Minibinder substitutions against the fibronectin type-II domain of the cation-independent mannose-6-phosphate receptor

The target was the fibronectin type-II domain of the human cation-independent mannose-6-phosphate receptor, which delivers enzymes to lysosomes. The site lay mostly on loops and mixed charged side chains with hydrophobic and aromatic ones. All structures and binding effects described here were computed, and none is an experimental finding.

Target sequence: DGCTLTDEQLLYSFNLSSLSTSTFKVTRDSRTYSVGVCTFAVGPEQGGCKDGGVCLLSGTKGASFGRLQSMKLDYRHQDEAVVLSYVNGDRCPPETDDGVPCVFPFIFNGKSYEECIIESRAKLWCSTTADYDRDHEWGFCRHSNSYRTSSIIFKCDEDEDIGRPQVFSEVRGCDVTFEWKTKVVCPP

Starting binder, a helical design of 89 residues: SNMTFKEALEKIKALIKAGEISKGYLPHVDTLLSMSGDPLADKQYEAFVDGNNYLADKLLEAILRNNGMPEEDVEFYVQMLSILRRKIQ

Computed backbone of the complex, before any changes:
């Protein structure tokens, strides 16, 4: 159904529905993602990321790396891979006007902040270090329409059963790509 | 939450007046309040409460544009309101 992909060149239909009955947790560098294949990545009890197909978990909160409703399945012939993608997630983390990433949390006047702030300035700004009071490095936050995305690259591996996802790449908290070796996507 | 678009902004405004949110936001909150009668307003807030941040942002952009906001200011309001609303969740 919505979790199948027919490739006209291979004359074959990939069916990922067996992977949609559970979610998969993947951790890299103390960041834990919940990955859904054709399904929501988190249940209703999780704060944030209610519509997400991939979610970055932070305690009871979460950041969406793309809405389930945006799901696309494609076959990438050059790589012999099934690619599942999600788009229109949460807003990507901010940078300053000159492209330097904001650092969160940061200390300003003895208080910790997790977002761009307006205090003492006319526009939203952030520290570019963890401690503005010490370093006085900052910039105005660049206003951006960029939203988080994710992809899962499924590769055939006859020696795997269902396998599991591994983080392949992360781009500035804005895009995450997983690689998943599995027998599920092997053509006959 | 069971609040409306306008009620959420009034709560933010009350917190600004109580000193719990920076006074620097006050003129911008007043600007958004002047647009709170827009027919998309409550749909916009509903999208935010549901966690659909993309839709919430796009609806807010529409509200701002419908009410004559200069393009250079639209993204500031979208980012700012997102920040402020998380303070009252």
């Amino acid at each position: 159904d919505g979790c199948t992909l027919t490739d006209e060149q291979l004359l074959y239909s990939f069916n990922l529905s067996s992977l949609s009955t559970s979610t998969f947790k993947v951790t890299r560098d103390s960041r834990t993602y919940s990955v859904g294949v054709c399904t929501f990545a988190v249940g209703p009890e999780q704060g944030g990321c209610k519509d997400g197909g991939v979610c970055l978990l932070s305690g009871t909160k979460g950041a969406s790396f793309g809405r389930l409703q945006s799901m696309k399945l494609d076959y990438r012939h050059q790589d012999e891979a099934v690619v599942l993608s999600y788009v229109n997630g949460d807003r990507c983390p901010p940078e300053t006007d000159d492209g330097v990433p904001c650092v969160f949390p940061f200390i300003f006047n003895g208080k910790s902040y997790e977002e761009c702030i307006i205090e003492s300035r006319a526009k939203l700004w952030c520290s570019t270090t963890a401690d503005y009071d010490r370093d006085h490095e900052w910039g105005f936050c660049r206003h951006s329409n960029s939203y988080r995305t994710s992809s899962i690259i499924f590769k055939c591996d006859e020696d795997e059963d269902i396998g599991r996802p591994q983080v392949f790449s992360e781009v500035r908290g804005c895009d995450v790509t997983f690689e998943w070796k599995t027998k599920v996507v092997c053509p006959p | 939450s069971n609040m409306t678009f306008k009620e959420a902004l009034e709560k933010i405004k009350a917190l600004i007046k109580a000193g719990e949110i920076s006074k620097g936001y006050l003129p911008h909150v007043d600007t958004l309040l002047s647009m709170s009668g827009d027919p998309l307003a409550d749909k916009q807030y509903e999208a935010f409460v549901d966690g659909n941040n993309y839709l919430a942002d796009k609806l807010l952009e529409a509200i701002l544009r419908n009410n004559g906001m200069p393009e250079e200011d639209v993204e500031f309001y979208v980012q700012m309101l997102s920040i402020l609303r998380r303070k009252i969740q």

In the starting model, binder helix 2 placed Tyr25 against target Ile118 and Leu124. Helix 4 met target Asp90, Arg91 and Tyr147, while helix 5 ran past target His143, Leu124 and Glu115. Each mutant was made from and compared with the baseline, meaning the best design up to that point.

With S22R introduced, the predicted affinity of the binder for the target fell. Ser22, in a binder loop, had rested against target Glu119. The arginine lay on target Ile117 and Ile118 instead, and binder Tyr25 and Ile83 both lost touch with target Leu124. Accommodating the longer side chain may have cost more packing than it added.

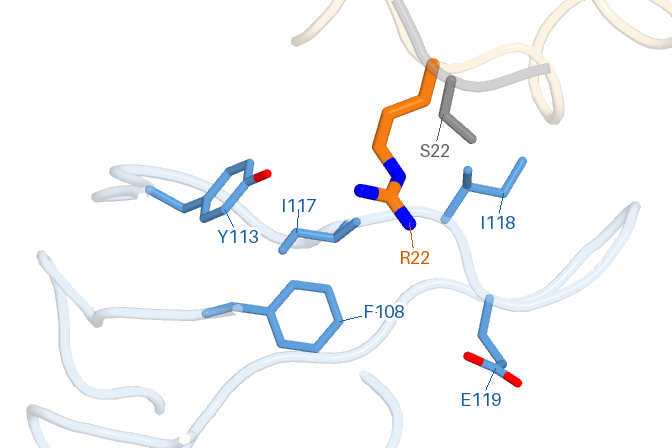
S22R near target Ile117, Ile118 and Glu119, with the old side chain in gray, the new one in orange and target residues in blue. Throughout, dashed lines are the polar contacts of just the one model drawn; the text goes by what most predictions agree on, which may be fewer bonds.

The interface after M80W was predicted to be far less stable. Met80, in binder helix 5, had only grazed target Leu124, and the mutant could not be placed reliably on the target. There may have been no room for a rigid indole ring.

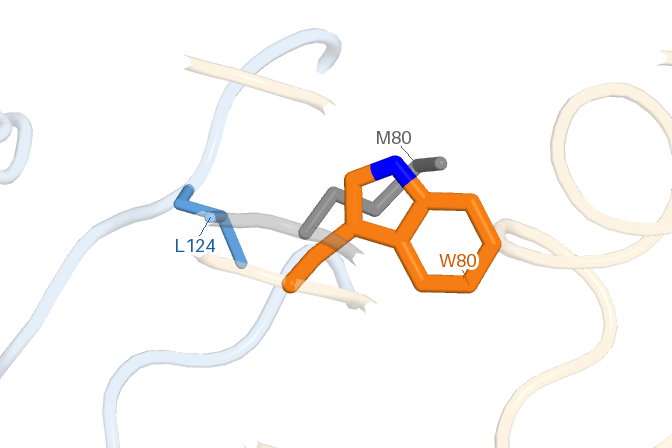
M80W beside target Leu124.

Computed affinity following G24D and R86K turned out higher. In binder helix 2, Asp24 packed against target Ile118, which the glycine had hardly reached. In helix 5, Lys86 kept the arginine's salt bridge to target Glu115 and also packed against it. Elsewhere, binder His28 gained packing and a hydrogen bond to the backbone at target Arg121. Either substitution could have been responsible, and both went into the new baseline.

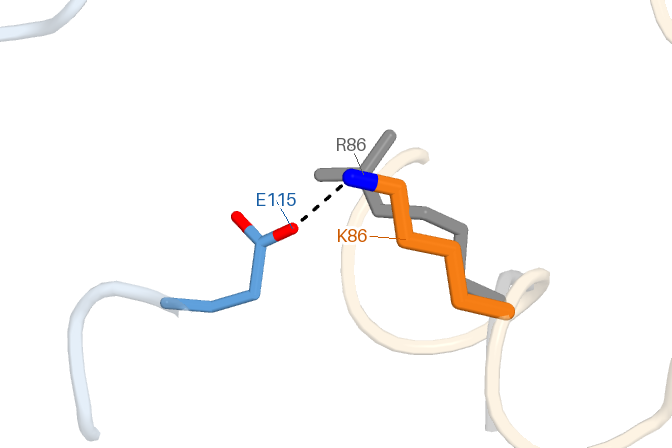
R86K beside target Glu115.

With K17E, D24G, L60M and E75D, the binder was expected to grip the target about as well as before. Binder positions 17 and 60 made no lasting target contact, and Asp75 in helix 5 lay against target His143 as the glutamate had. Restoring Gly24 gave up most of that position's contact with target Ile118, which suggested that Asp24 was not essential, although the other substitutions could have compensated. None was kept.

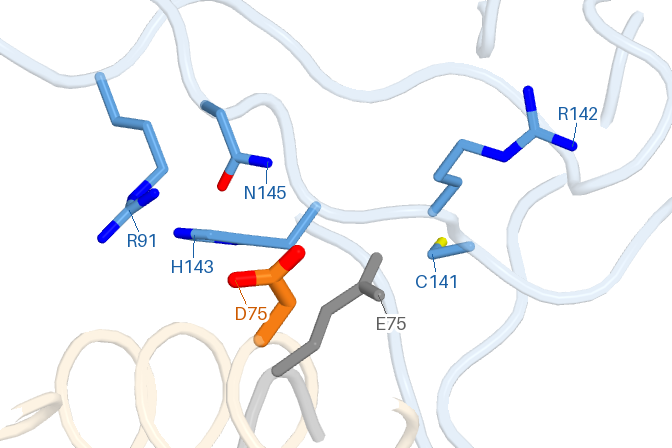
E75D with target Arg91, His143 and Asn145.

The predicted outcome of V78I for engagement of the target was essentially no change. Valine and isoleucine at this helix 5 position both packed against target His143, so the extra carbon apparently added little. The baseline retained valine.

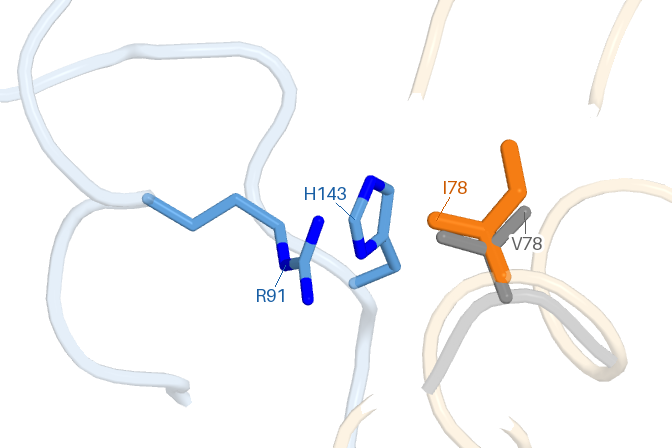
V78I with target Arg91 and His143.

With Y25T and Q79W introduced, modelled affinity fell steeply. Binder Tyr25 had covered target Ile118, and binder Gln79 in helix 5 had touched target Leu124 and His143. No dependable complex emerged for the mutant. Removing the tyrosine ring or crowding position 79 with tryptophan could each have done the damage.

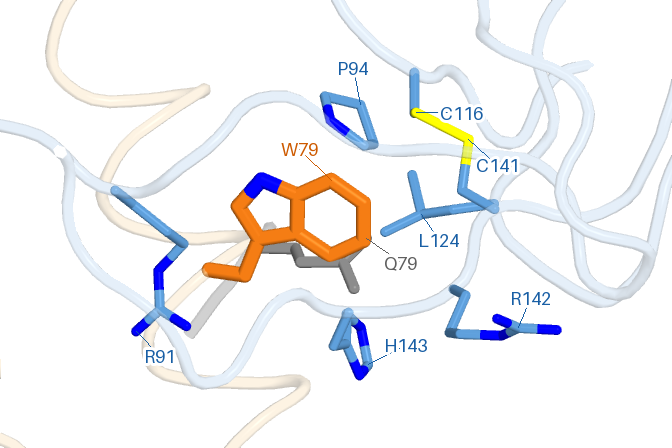
Q79W among target Arg91, Leu124 and His143.

The modelled interface after D24Q, Y25I, P27S and H28W was much less stable. These substitutions rewrote the face of binder helix 2, where Asp24 and Tyr25 had met target Ile118, and Pro27 and His28 had met target Arg121. The mutant's position on the target was uncertain, and no single substitution could be blamed.

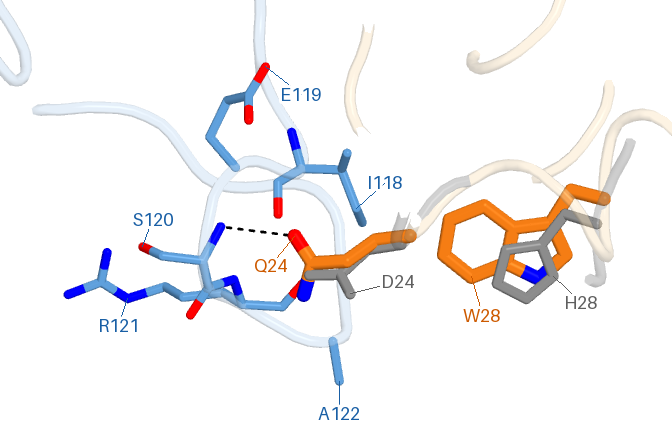
D24Q and H28W beside the target stretch from Ile118 to Ala122.

Predicted affinity following H28Y, Y54Q, E75D and K86N came out roughly unchanged. Binder Tyr28 spread over target Ile118, Arg121 and Ala122, hydrogen bonding to the backbone of Ala122 where histidine had used that of Arg121. Binder Gln54 in helix 4 stayed on target Tyr147, and binder Asp75 on target His143. The short, neutral Asn86 lost the salt bridge to target Glu115. Gains and losses may have cancelled, and the baseline stood.

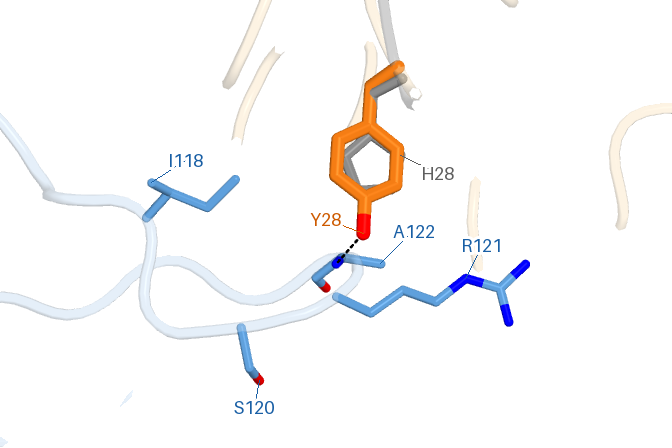
H28Y with target Ile118, Arg121 and Ala122.

With M80Q, the binder was predicted to grip the target far worse, and no trustworthy bound arrangement was found. A bulky aromatic and a polar residue of about methionine's size had now both failed here. Since binder Met80 scarcely reached target Leu124, its role may have been to hold the binder's own helices in place through a close hydrophobic fit.

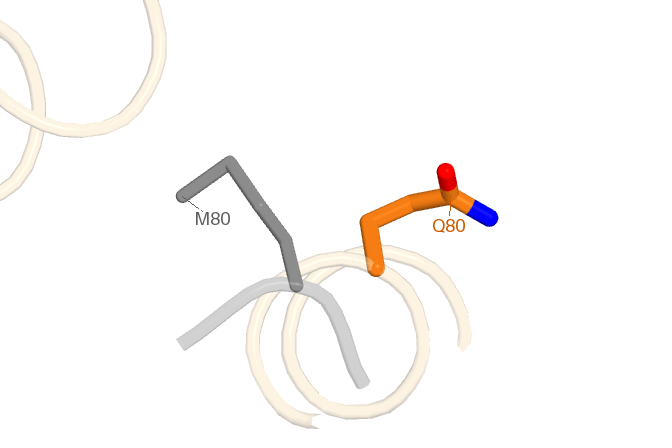
M80Q, with the old binder laid onto the new pose.

The computed outcome of N53Q for engagement of the target was an improvement. Asn53, in binder helix 4, had hydrogen bonded to target Asp90. Glutamine packed against Asp90 and formed hydrogen bonds with target Arg91, including its backbone. One more methylene probably let the same amide group reach better partners. This mutant became the baseline.

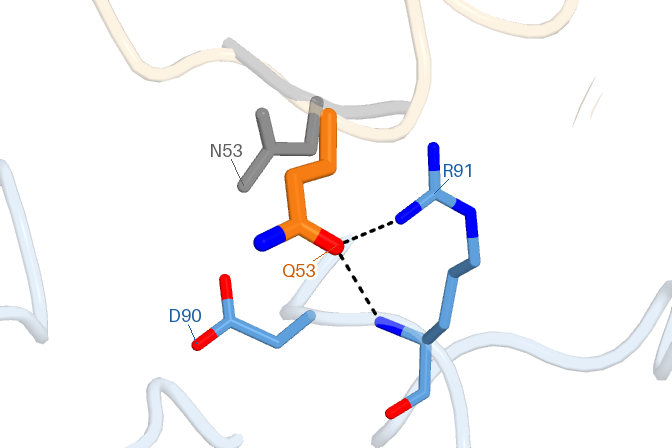
N53Q with target Asp90 and Arg91.

With Q79D introduced, predicted affinity held steady. Binder Asp79 kept the glutamine's packing on target His143, added a hydrogen bond to it and formed a salt bridge with target Arg91. The charges were complementary, but the cost of taking a carboxylate out of water may have offset the benefit. The baseline did not change.

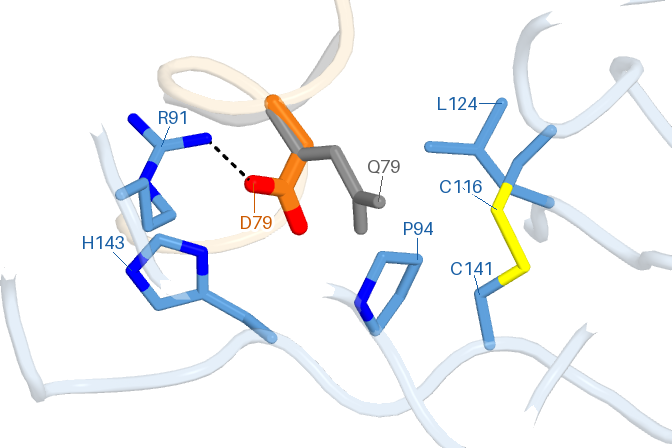
Q79D with target Arg91, Leu124 and His143.

The interface after E75D alone was computed to be about as stable as before. Binder Glu75 had touched target His143 and hydrogen bonded to target Asn145. The shorter aspartate let go of Asn145 but stayed on His143, bonding to it through the binder backbone. This looked like an even trade, and the mutant was set aside.

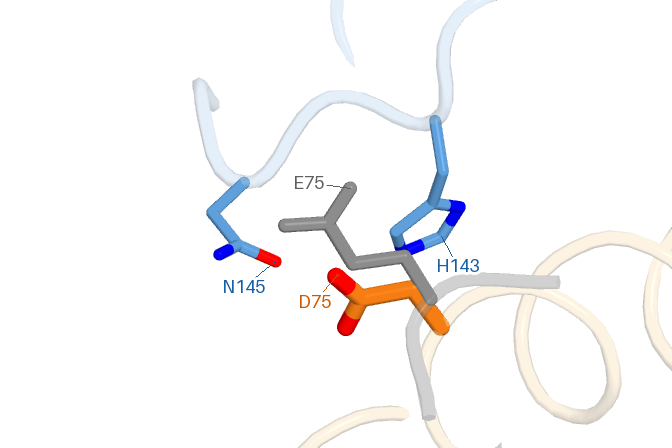
E75D with target His143 and Asn145.

Modelled affinity following E75D, V78I, Q79D and S82D turned out about the same. Along binder helix 5, Asp75, Ile78 and Asp79 all lay against target His143. Asp79 and Asp82 both formed salt bridges with target Arg91, the latter replacing a serine hydrogen bond. Meanwhile, binder Gln53 lost its bond to the Arg91 backbone, and binder His28 left target Arg121. Gathering acids around one arginine may simply have exchanged one interaction for another, and the mutant was not adopted.

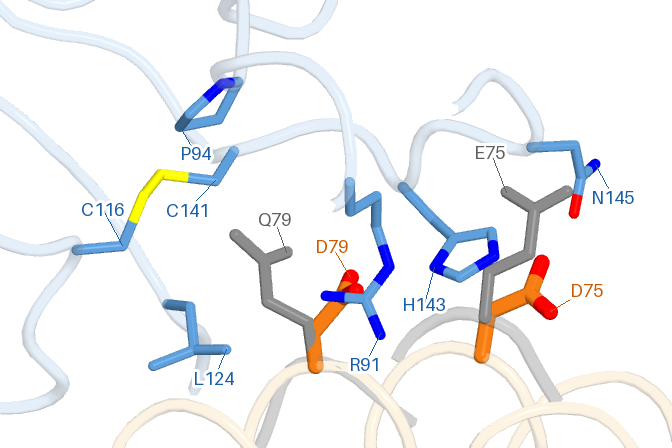
Q79D and E75D with target Arg91, His143 and Asn145.

With D50P, the binder's predicted grip on the target was far worse. Asp50, in binder helix 3, had only brushed target Lys50. Proline packed against target Gly48 and made a backbone-to-backbone hydrogen bond with that lysine, but binder His28 and Phe76 lost their respective contacts with target Arg121 and Ala122. Proline lacks the amide hydrogen that a helix relies on, so it may have distorted the binder. The contacts alone did not explain so large a loss.

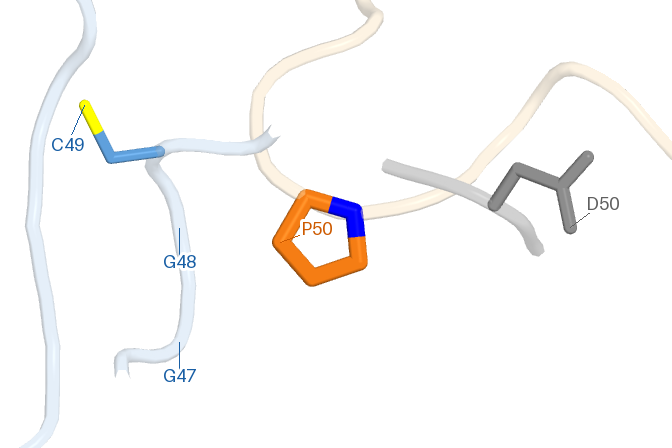
D50P near target Gly47, Gly48 and Cys49, with the old binder laid onto the new pose.

The predicted outcome of D24L, Y25F, N52T and E75S was a large loss of engagement. In the baseline, binder Asp24 and Tyr25 had touched target Ile118, loop residue Asn52 had touched target Arg67, and Glu75 had reached target His143 and Asn145. The mutant gave no reliable complex to inspect. Tyr25 had again been replaced, this time losing only its hydroxyl, but the accompanying substitutions left the cause open.

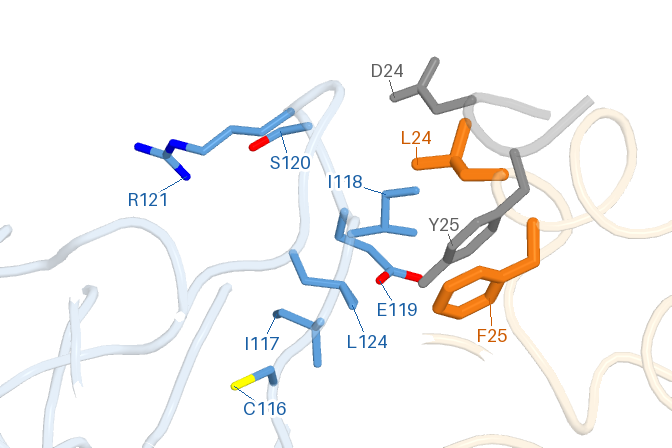
D24L and Y25F with target Ile118, Arg121 and Leu124.

With H28E introduced, computed affinity probably fell. His28 in binder helix 2 had packed against target Arg121 and hydrogen bonded to its backbone, whereas glutamate made only glancing contact with target Arg121 and Ala122. Placing an acid near this arginine produced no salt bridge. Other mutants had lost the same histidine contacts without penalty, so the trouble may have been that nothing replaced them here.

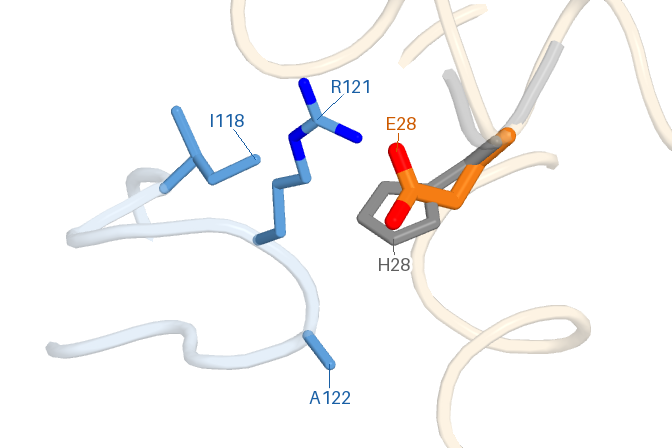
H28E with target Ile118, Arg121 and Ala122.

The interface after Y25V and E61N was expected to be far less stable. Binder Tyr25 had lain on target Ile118, while Glu61 in helix 4 had only skimmed target Asn145 and Tyr147. The mutant could not be positioned with confidence. Given the earlier mutants at position 25, loss of the tyrosine was the likelier cause, though it was never tested alone.

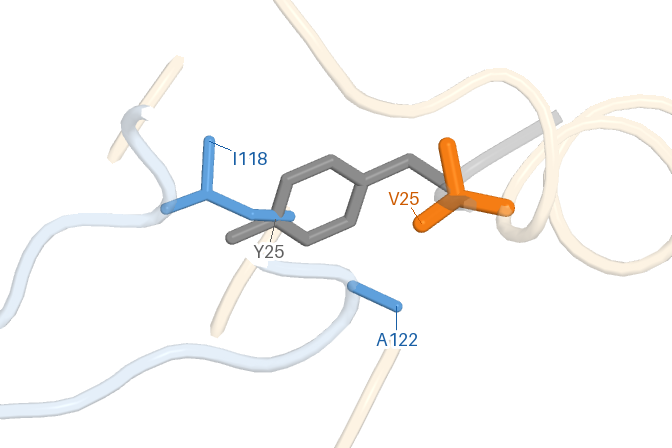
Y25V near target Ile118 and Ala122, with the old binder laid onto the new pose.

Predicted affinity following D24L, S36A, E75D and Q79L was essentially unchanged. Binder Leu24 extended the aspartate's packing on target Ile118 to Glu119 and Ser120, and binder Leu79 added target Leu124 to the existing contact with His143. Binder Asp75 stayed on His143, and position 36 in helix 2 had no steady contact either way. The added packing may have been offset as binder His28 left target Arg121 and binder Asp50 came near the like charge of target Asp51. The baseline was retained.

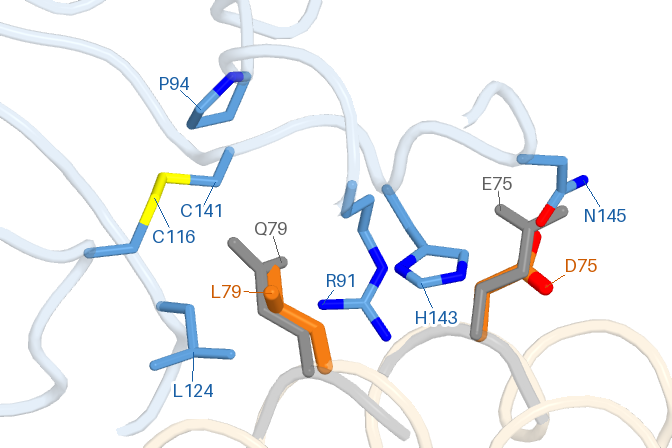
Q79L and E75D with target Leu124, His143 and Asn145.

With K43E, E75D, V78I and Q79D, the binder was predicted to grip the target better. Binder Asp75 gave up target Asn145 but stayed on target His143, where Ile78 joined it. Binder Asp79 again bridged to target Arg91 and hydrogen bonded to His143. Binder Tyr25 gained a hydrogen bond to the backbone of target Ile118 and binder Phe76 packed on that residue, while His28 left target Arg121. The same helix 5 substitutions had been neutral when accompanied by S82D instead of K43E, so the gain could have come from keeping Ser82, adding Glu43, or both. Position 43, in binder helix 3, made no lasting target contact before or after, so any effect of its charge reversal was presumably indirect. All four substitutions were kept.

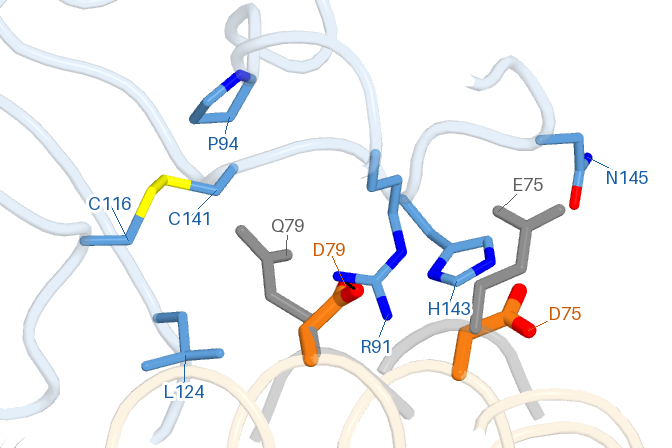
Q79D and E75D among target Arg91, Leu124, His143 and Asn145.

That mutant was the best design overall, with a confidently modelled interface and far better predicted binding than the starting binder. It carried G24D, K43E, N53Q, E75D, V78I, Q79D and R86K.

Final binder: SNMTFKEALEKIKALIKAGEISKDYLPHVDTLLSMSGDPLADEQYEAFVDGNQYLADKLLEAILRNNGMPEEDVDFYIDMLSILRKKIQ

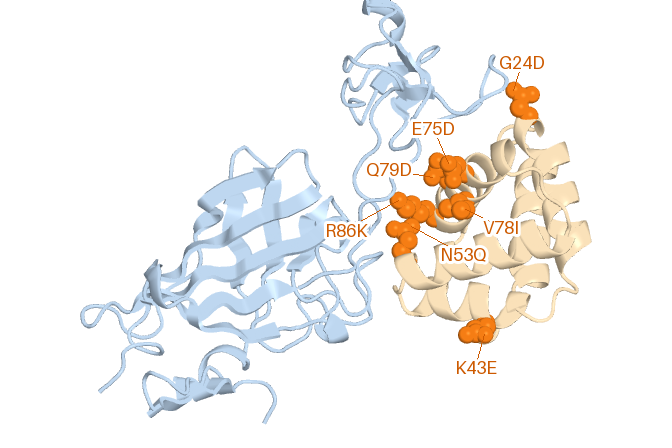
The whole final complex, with the target in pale blue, the binder in pale orange and side chains that differ from the start as orange spheres.

Taken together, the predictions favored a binder that met target Arg91 with polar and acidic side chains. Glutamine at binder position 53, long enough to reach that arginine's backbone, was the only substitution shown to help by itself. Binder Asp57 and Asp79 supplied the salt bridges, although Asp79 alone brought no gain and leucine was tolerated there in combination. Binder Tyr54 and Asp57 packed against target Tyr147, and Asp75, Ile78 and Asp79 against target His143. Either acid served at position 75, and either valine or isoleucine at 78.

For target Ile118 and Leu124, the favored designs offered aromatic and aliphatic cover from binder Tyr25, Phe76 and Ile83, with Met80 probably supporting the fold. They also paired binder Lys86 with target Glu115, a bridge that one combination lost without net cost, and binder Asp50 with target Lys50.

The predictions argued against tryptophan or glutamine at binder position 80, proline at 50, arginine at 22 and probably glutamate at 28. Every mutant that replaced Tyr25 fared far worse, though always alongside other substitutions. Extra contacts often brought no predicted benefit when existing ones were lost, so the favored course was to preserve Tyr25 and Met80 while fitting side-chain length and charge to the surface around target Arg91 and His143.